# Designing a minibinder against the endodeoxyribonuclease RusA

This site on RusA, a crossover junction endodeoxyribonuclease from Pasteurellaceae, poses two chemical problems. An exposed strand edge offers backbone hydrogen bonds but is flanked by glutamates, while the neighbouring helix mixes hydrophobic side chains with a polar end. All structures and binding effects here are predicted by computation, and none is measured.

Target sequence: MVTEVILELPYPPTVNHYWKHTRSGIHYVTAKGKAFQQAVCLLVKNAKQFKGKVALVVDIYPPDKRKRDIDNVFKALFDGLVKSGVIADDSLIDKLTAEKFDAVKGGKVVVRIRELQ

Starting binder, 65 residues: MRFRLGDYTVDLEYKERDGLYYARVTVYDKNGRLIGSLQIIDSNRERVLLFVKNFRFVAAEVEAA

Folding the sequences together gives this model.
């Protein structure tokens, strides 16, 4: 018995475009960050919610050929997965595989989620 | 199957192959731009059919309005 969820998502915003802070020091999620969260929530609304440890496979398709660190997408991506409830907490990601592919217009990430044990 | 959900267009697919059950939802915004997709792959047919039924139920309510 195997359960697997595969998500094709918009390219996540970078940390600096996902979170900002107010003059009082409060962190908030930007409009780009909220749009990303809403996309994840919409897609997973009726899907399995993983309660335990998970393995993630992340295929990254950048929006252009500019130099980008492979981990640039992780903070926003993991926050979106947790906020949507599809995974319970990012501390439960015990296995992470990531690969950067050729750029595609607009960019995207493809995330495969399966339960460990 | 394709239907509207508010400002979104949703494409829902289901298939069975080799003892596995697949459902895919693909969502587009009001301008036809792809927002994203989700695919569920499961050996438990009932979990996949429940996912499909939940989307079809929502679609039936929208089209009836």
């Amino acid at each position: 018995m195997v359960t697997e969820v595969i998500l094709e998502l918009p390219y996540p915003p970078t940390v600096n475009h996902y979170w900002k802070h107010t003059r009082s020091g409060i962190h908030y999620v930007t409009a780009k960050g909220k749009a990303f969260q809403q996309a994840v929530c919409l897609l997973v609304k009726n899907a399995k919610q993983f309660k335990g440890k998970v393995a993630l496979v992340v295929d990254i398709y950048p929006p252009d050929k500019r130099k980008r660190d492979i981990d640039n997408v992780f903070k926003a991506l993991f926050d979106g997965l947790v906020k949507s409830g599809v995974i319970a907490d990012d501390s439960l990601i015990d296995k992470l595989t990531a690969e950067k592919f050729d750029a595609v217009k607009g960019g995207k990430v493809v995330v495969r989620i399966r339960e460990l044990q | 199957m394709r239907f509207r959900l508010g400002d979104y267009t949703v494409d829902l697919e289901y298939k069975e192959r080799d003892g596995l059950y697949y459902a895919r939802v693909t969502v587009y915004d009001k301008n036809g731009r792809l927002i994203g997709s989700l695919q569920i792959i499961d050996s438990n047919r009932e979990r996949v059919l429940l996912f499909v039924k939940n989307f079809r139920f929502v679609a039936a309510e929208v089209e009836a309005a």

The binder's fourth strand pairs with target Glu4, Ile6 and Glu8. Its sheet covers target Leu42 and Leu43, and its helix meets target Asn46 and Ala47. Mutations always refer to the binder, and each variant is built on and compared with the current lead, initially the starting design.

Variant 1. I35A/L38V shortens two fourth-strand residues: Ile35, which touches target Ala39, and Leu38, which contacts target Val5, Leu7, Leu43, Val44 and Ala47. The variant ranks worse. Val38 keeps only Leu7 and Leu43, and Ala35 merely grazes target Pro10. Lost hydrophobic contact may be responsible, despite small gains nearby.

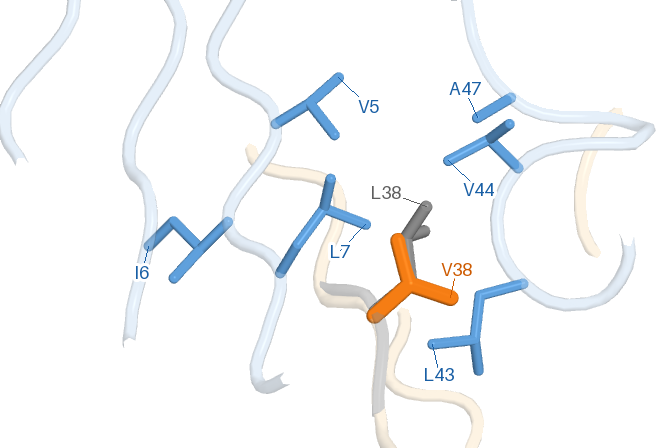
L38V beside target Val5, Leu7 and Leu43, with the old side chain gray, the new one orange and target residues blue. These views use one predicted model apiece and draw its polar contacts as dashes; the text follows the consensus of the predictions, so the two can differ.

Variant 2. Q39H/R47D alters Gln39, backbone-paired with target Ile6, and the helix residue Arg47, hydrogen-bonded to target Thr3. The ranking is essentially unchanged, so the current lead stays. His39 preserves the pairing, while Asp47 has no steady contact, suggesting that the arginine's bond is dispensable.

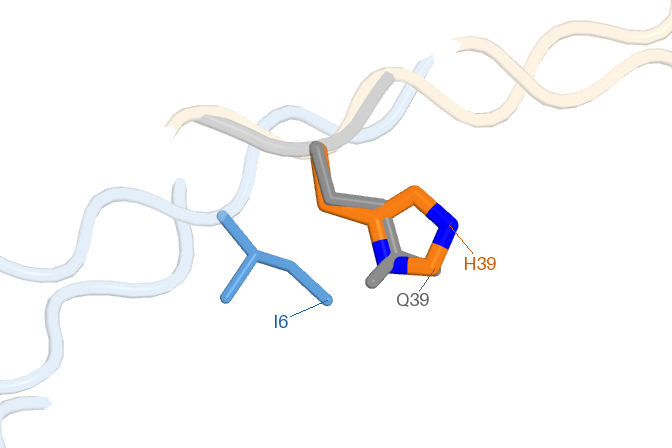
Q39H next to target Ile6.

Variant 3. I35V/Q39E changes the residues that meet target Ala39 and Ile6. It ranks level with the current lead and is not adopted. Val35 still reaches Ala39, and Glu39 keeps the backbone bond, which needs no particular side chain.

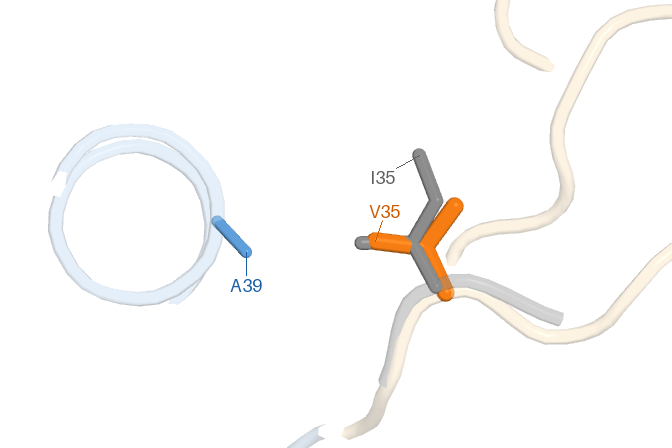
I35V next to target Ala39.

Variant 4. Q39L/R47E returns to the partners of target Ile6 and Thr3. Predicted to bind more tightly, it becomes the current lead. Leu39 adds side-chain packing against Ile6 to the backbone bond, while Glu47 only brushes target Lys48. The hydrophobic contact across the paired strands is a plausible cause, though neither mutation is tested alone.

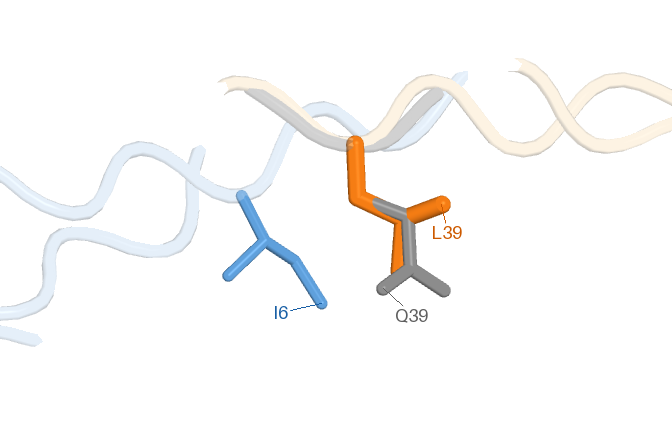
Q39L next to target Ile6.

Variant 5. V27Y/L38W/I41N/S43Y replaces third-strand Val27, on target Leu42 and Leu43; Leu38, on target Val5, Leu7 and Leu43; Ile41, paired with target Glu4; and loop residue Ser43, near the target's N-terminus. It ranks far worse, and no reliable binding arrangement emerges. The large aromatics may crowd the interface, but no contacts are available to confirm this.

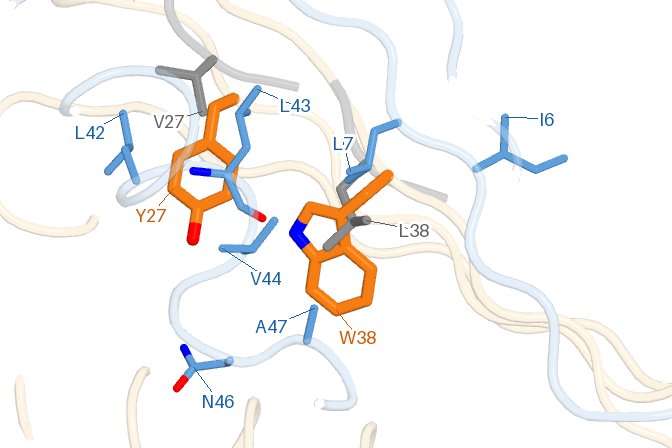
L38W and V27Y with target Leu7, Leu42 and Leu43.

Variant 6. L5V/L38F changes first-strand Leu5, which grazes target Leu42, and Leu38, between the target's strand and helix. Predicted binding is weaker. Phe38 adds target Val44 and Ala47, and Val5 still grazes Leu42, but the binder's Ile35 loses Ala39 and its Ile40 shifts from Ala47 to Thr3 and Val5. The ring may gain its contacts by displacing its neighbours.

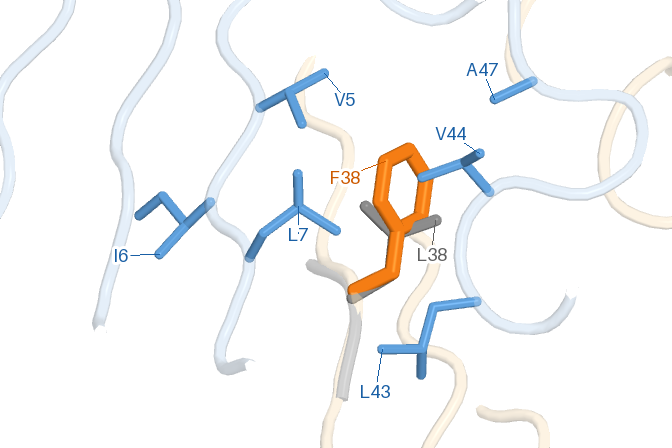
L38F among target Val5, Leu7, Leu43, Val44 and Ala47.

Variant 7. S43A/F51N replaces Ser43, lightly touching target Met1 and Val2, and the helix residue Phe51, which lies against target Asn46 and Ala47. This pair ranks worse. Ala43 contacts Met1, and Asn51 hydrogen-bonds to the Ala47 backbone, but the binder's Leu38 loses Val5. One polar bond may be poor compensation for the ring's packing.

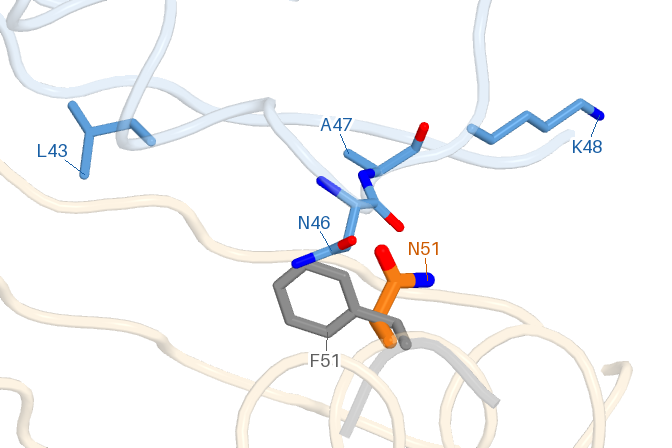
F51N near target Asn46 and Ala47.

Variant 8. L39F/F55L changes Leu39, on target Ile6, and the helix residue Phe55, barely in reach of target Leu42 and Asn46. The variant is predicted to bind more weakly. Phe39 retains both kinds of Ile6 contact, but Leu55 touches nothing steadily, and binder residues 38 and 40 lose packing, hinting at a looser fit.

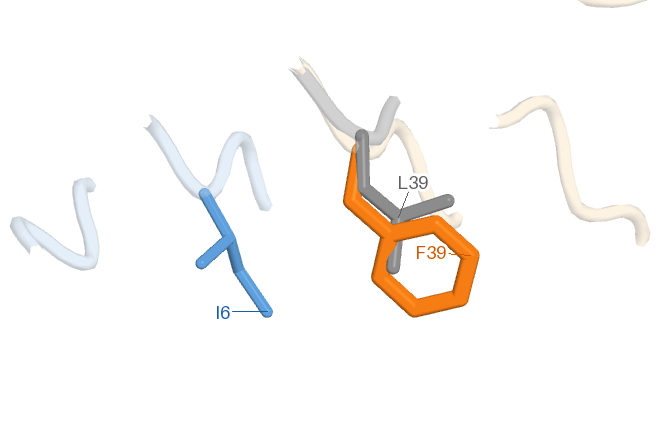
L39F next to target Ile6.

Variant 9. L39I/F55L changes the same two residues, with isoleucine now opposite target Ile6. The ranking holds about steady, and the current lead remains. Ile39 keeps only the backbone bond, and Leu55 skims target Asn46. With F55L shared, isoleucine appears to suit position 39 better than phenylalanine, although its contacts do not explain why.

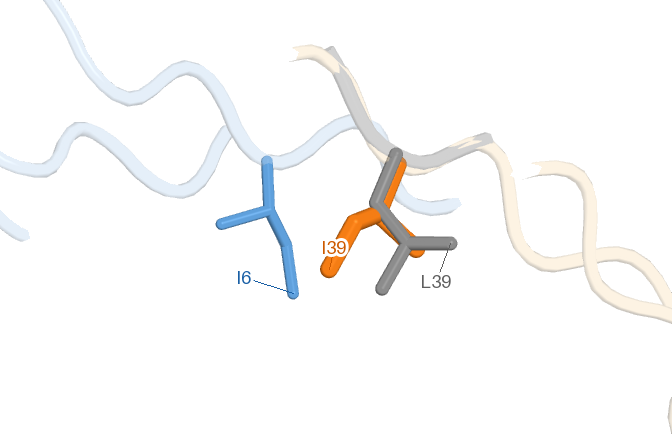
L39I next to target Ile6.

Variant 10. L5M/V58S replaces Leu5, marginally touching target Leu42, and the helix residue Val58, which has no steady contact. It ranks better, and both mutations are carried forward. Flexible Met5 packs against Leu42, while Ser58 contacts target Lys45 and hydrogen-bonds to Asn46. Each matches the chemistry it faces, so either could contribute.

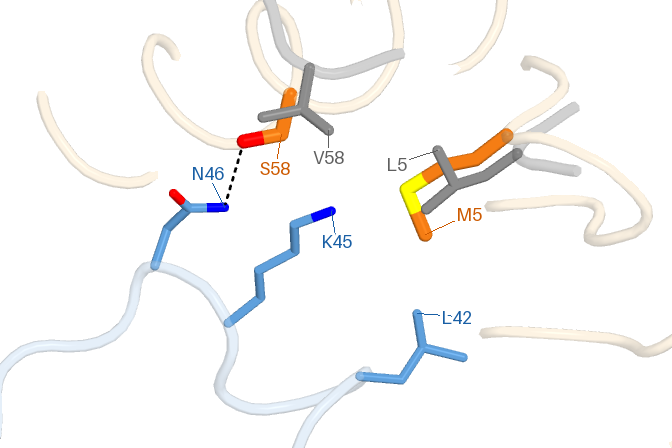
V58S and L5M with target Leu42, Lys45 and Asn46.

Variant 11. E47A/F51E changes Glu47, which brushes target Lys48, and Phe51, on target Asn46 and Ala47. Predicted binding is much weaker. Ala47 of the binder makes no steady contact, while Glu51 touches target Ala47 and Lys48 and bonds to the latter's backbone. Losing the ring's cover over Asn46 may outweigh that bond.

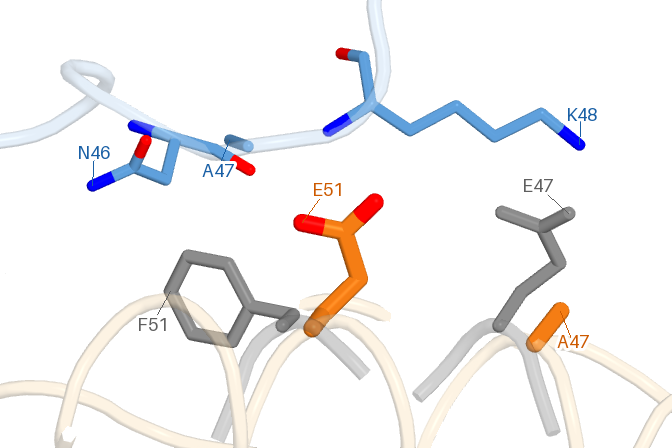
F51E and E47A near target Asn46, Ala47 and Lys48.

Variant 12. E47N/F51D puts shorter polar residues at the same positions, facing target Asn46 to Lys48. It ranks far below the current lead. Asn47 has no steady partner, Asp51 scarcely reaches the target, and the binder's Ser58 loses Lys45. A short carboxylate probably cannot replace a broad nonpolar surface.

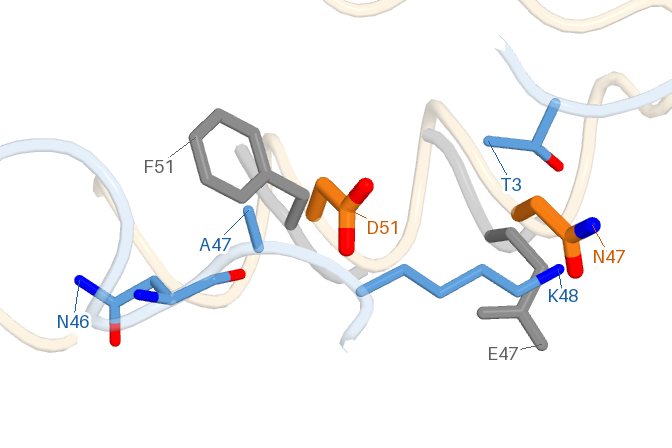
F51D and E47N with target Thr3, Asn46, Ala47 and Lys48.

Variant 13. G36Y/I41W/D42I/N54L replaces Gly36, close to target Glu8 and Leu43; Ile41, paired with target Glu4; Asp42, hydrogen-bonded to target Thr3; and Asn54, against target Asn46. The result ranks far worse, with no dependable model of the complex. Added bulk or lost polar groups could be responsible, and the four effects cannot be separated.

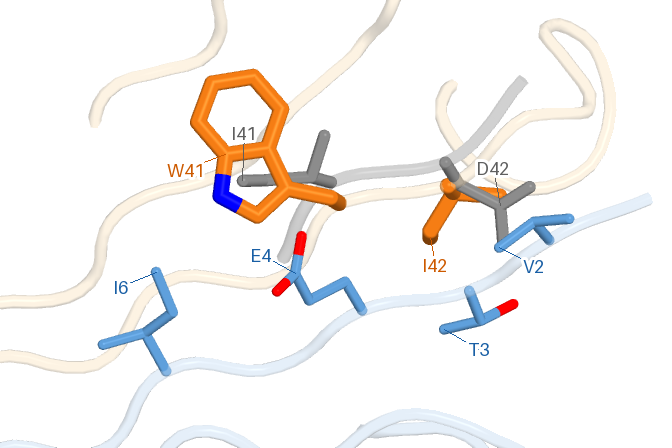
I41W and D42I, laid onto the earlier design's pose, beside target Thr3 and Glu4.

Variant 14. L34G/F51T changes loop residue Leu34, just touching target Glu8, and Phe51, on target Asn46 and Ala47. Weaker binding is predicted. Gly34 loses contact, and Thr51 trades packing for a hydrogen bond to the Asn46 backbone. Loss of the ring is again a likely cause, though glycine may also loosen the loop.

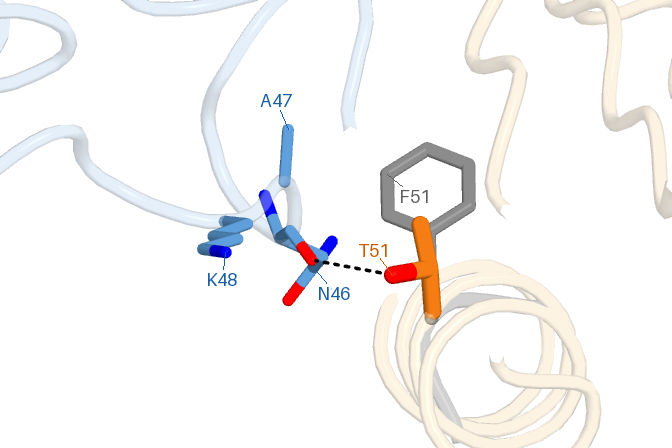
F51T near target Asn46 and Ala47.

Variant 15. L39D/F51M replaces Leu39, on target Ile6, and Phe51, over target Asn46 and Ala47. The current lead ranks above it. Asp39 keeps the Ile6 contacts, but Met51 reaches only Asn46. Reduced coverage may matter, as may aspartate's poor fit to a β-strand.

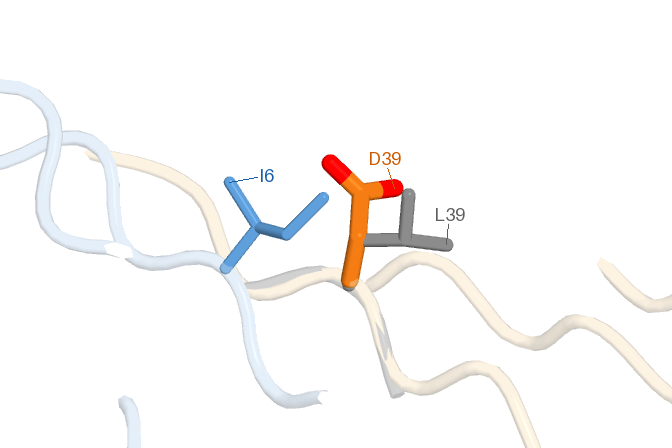
L39D next to target Ile6.

Variant 16. S37D/F51W changes Ser37, backbone-paired with target Glu8, and Phe51, on target Asn46 and Ala47. It is predicted to bind far more weakly. Asp37 keeps the pairing but puts negative charge close to Glu8, and Trp51 contacts only Ala47. Repulsion and a poorly fitting ring may both contribute.

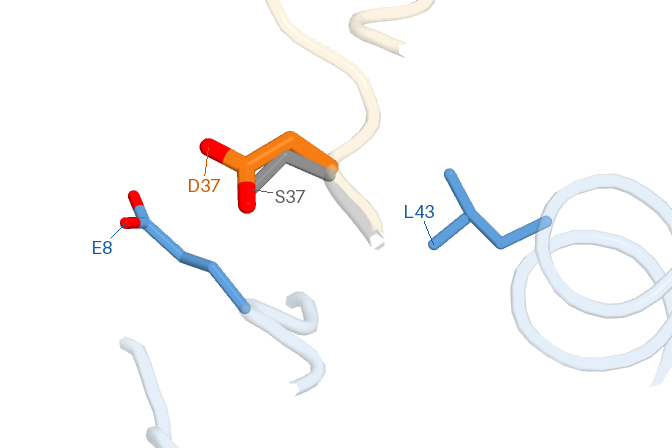
S37D with target Glu8 and Leu43.

Variant 17. L39V/I41D alters the residues paired with target Ile6 and Glu4. The ranking falls sharply. Val39 keeps its backbone bond without side-chain packing, while Asp41 loses its backbone bond and sits near the like-charged Glu4. Since Ile39 lost similar packing with little consequence, the aspartate is the likelier cause.

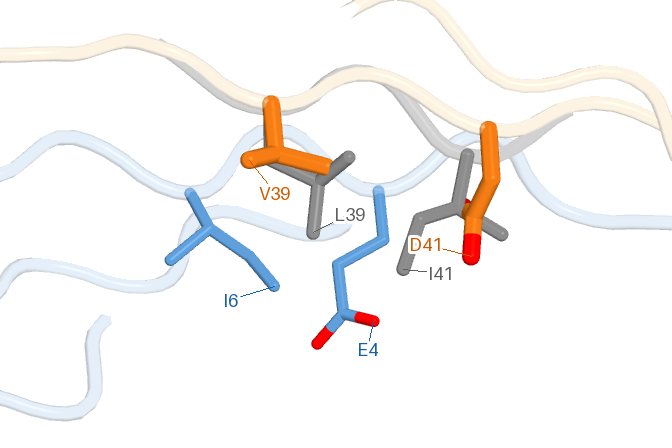
L39V and I41D opposite target Ile6 and Glu4.

Variant 18. V27I/I35V/L38T/F55V changes Val27, on target Leu42 and Leu43; Ile35, on target Ala39; Leu38, on target Val5, Leu7 and Leu43; and Phe55, which skims the target helix. The set is predicted to bind more tightly and becomes the current lead. Ile27 and Val35 keep their positions' contacts, and Val55 packs against target Asn46. Thr38 touches Leu7 and hydrogen-bonds to the Leu43 backbone, which the similarly sized valine of variant 1 cannot do. As in that variant, binder Ile40 gains Val5 and Ser37 gains a bond to Glu8. The threonine hydroxyl may explain the difference, but it is not tested alone.

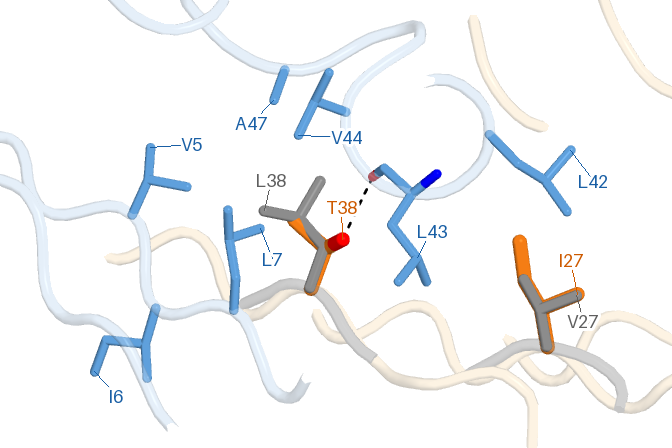
L38T and V27I with target Leu7, Leu42 and Leu43.

Variant 19. V25Q/A65Q replaces third-strand Val25 and C-terminal Ala65, neither in steady contact with the target. It ranks better and is adopted. Gln25 reaches the backbone of target Leu43 with a hydrogen bond, while Gln65 stays out of contact, making position 25 the more probable source of the gain.

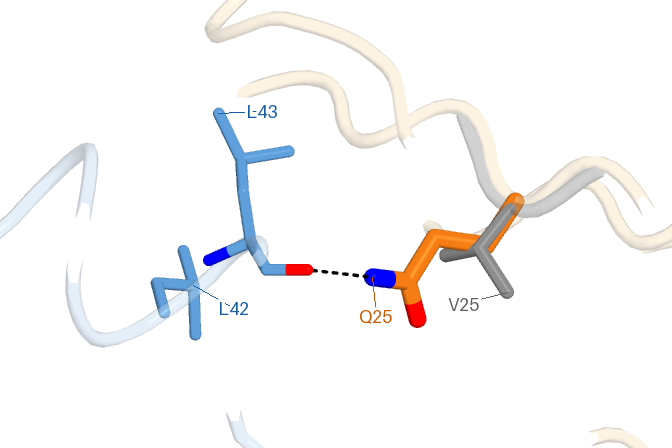
V25Q near target Leu42 and Leu43.

Variant 19 is the best design overall, ranking far better than the start with a confidently predicted interface. It carries L5M/V25Q/V27I/I35V/L38T/Q39L/R47E/F55V/V58S/A65Q.

Final binder: MRFRMGDYTVDLEYKERDGLYYARQTIYDKNGRLVGSTLIIDSNREEVLLFVKNVRFSAAEVEAQ

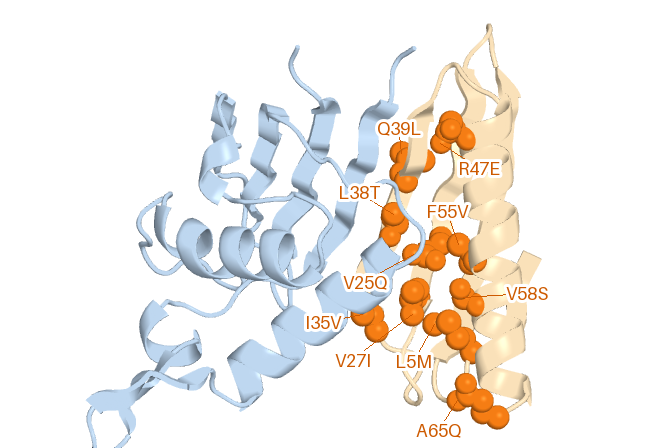
The final complex, with the target pale blue, the binder pale orange and side chains that differ from the start as orange spheres.

The predictions favor a binder whose residues 37, 39, 41 and 43 pair with the backbone of target Glu8, Ile6, Glu4 and Val2, with Asp42 bonding to Thr3. They favor hydrophobic side chains where the target is nonpolar: Leu39 on Ile6, Ile40 on Val5 and Ala47, and Met5, Tyr8 and Ile27 around Leu42. At the target helix's end, they favor neutral hydrogen-bonding groups, with Gln25 and Thr38 reaching the Leu43 backbone and Ser58 reaching Asn46. Phe51 is best kept over Asn46 and Ala47, since every variant replacing it ranks worse, though always alongside another mutation. With the same caveat, the predictions argue against aromatic bulk at position 38 and against aspartate at 37 or 41, where it faces the target's glutamates.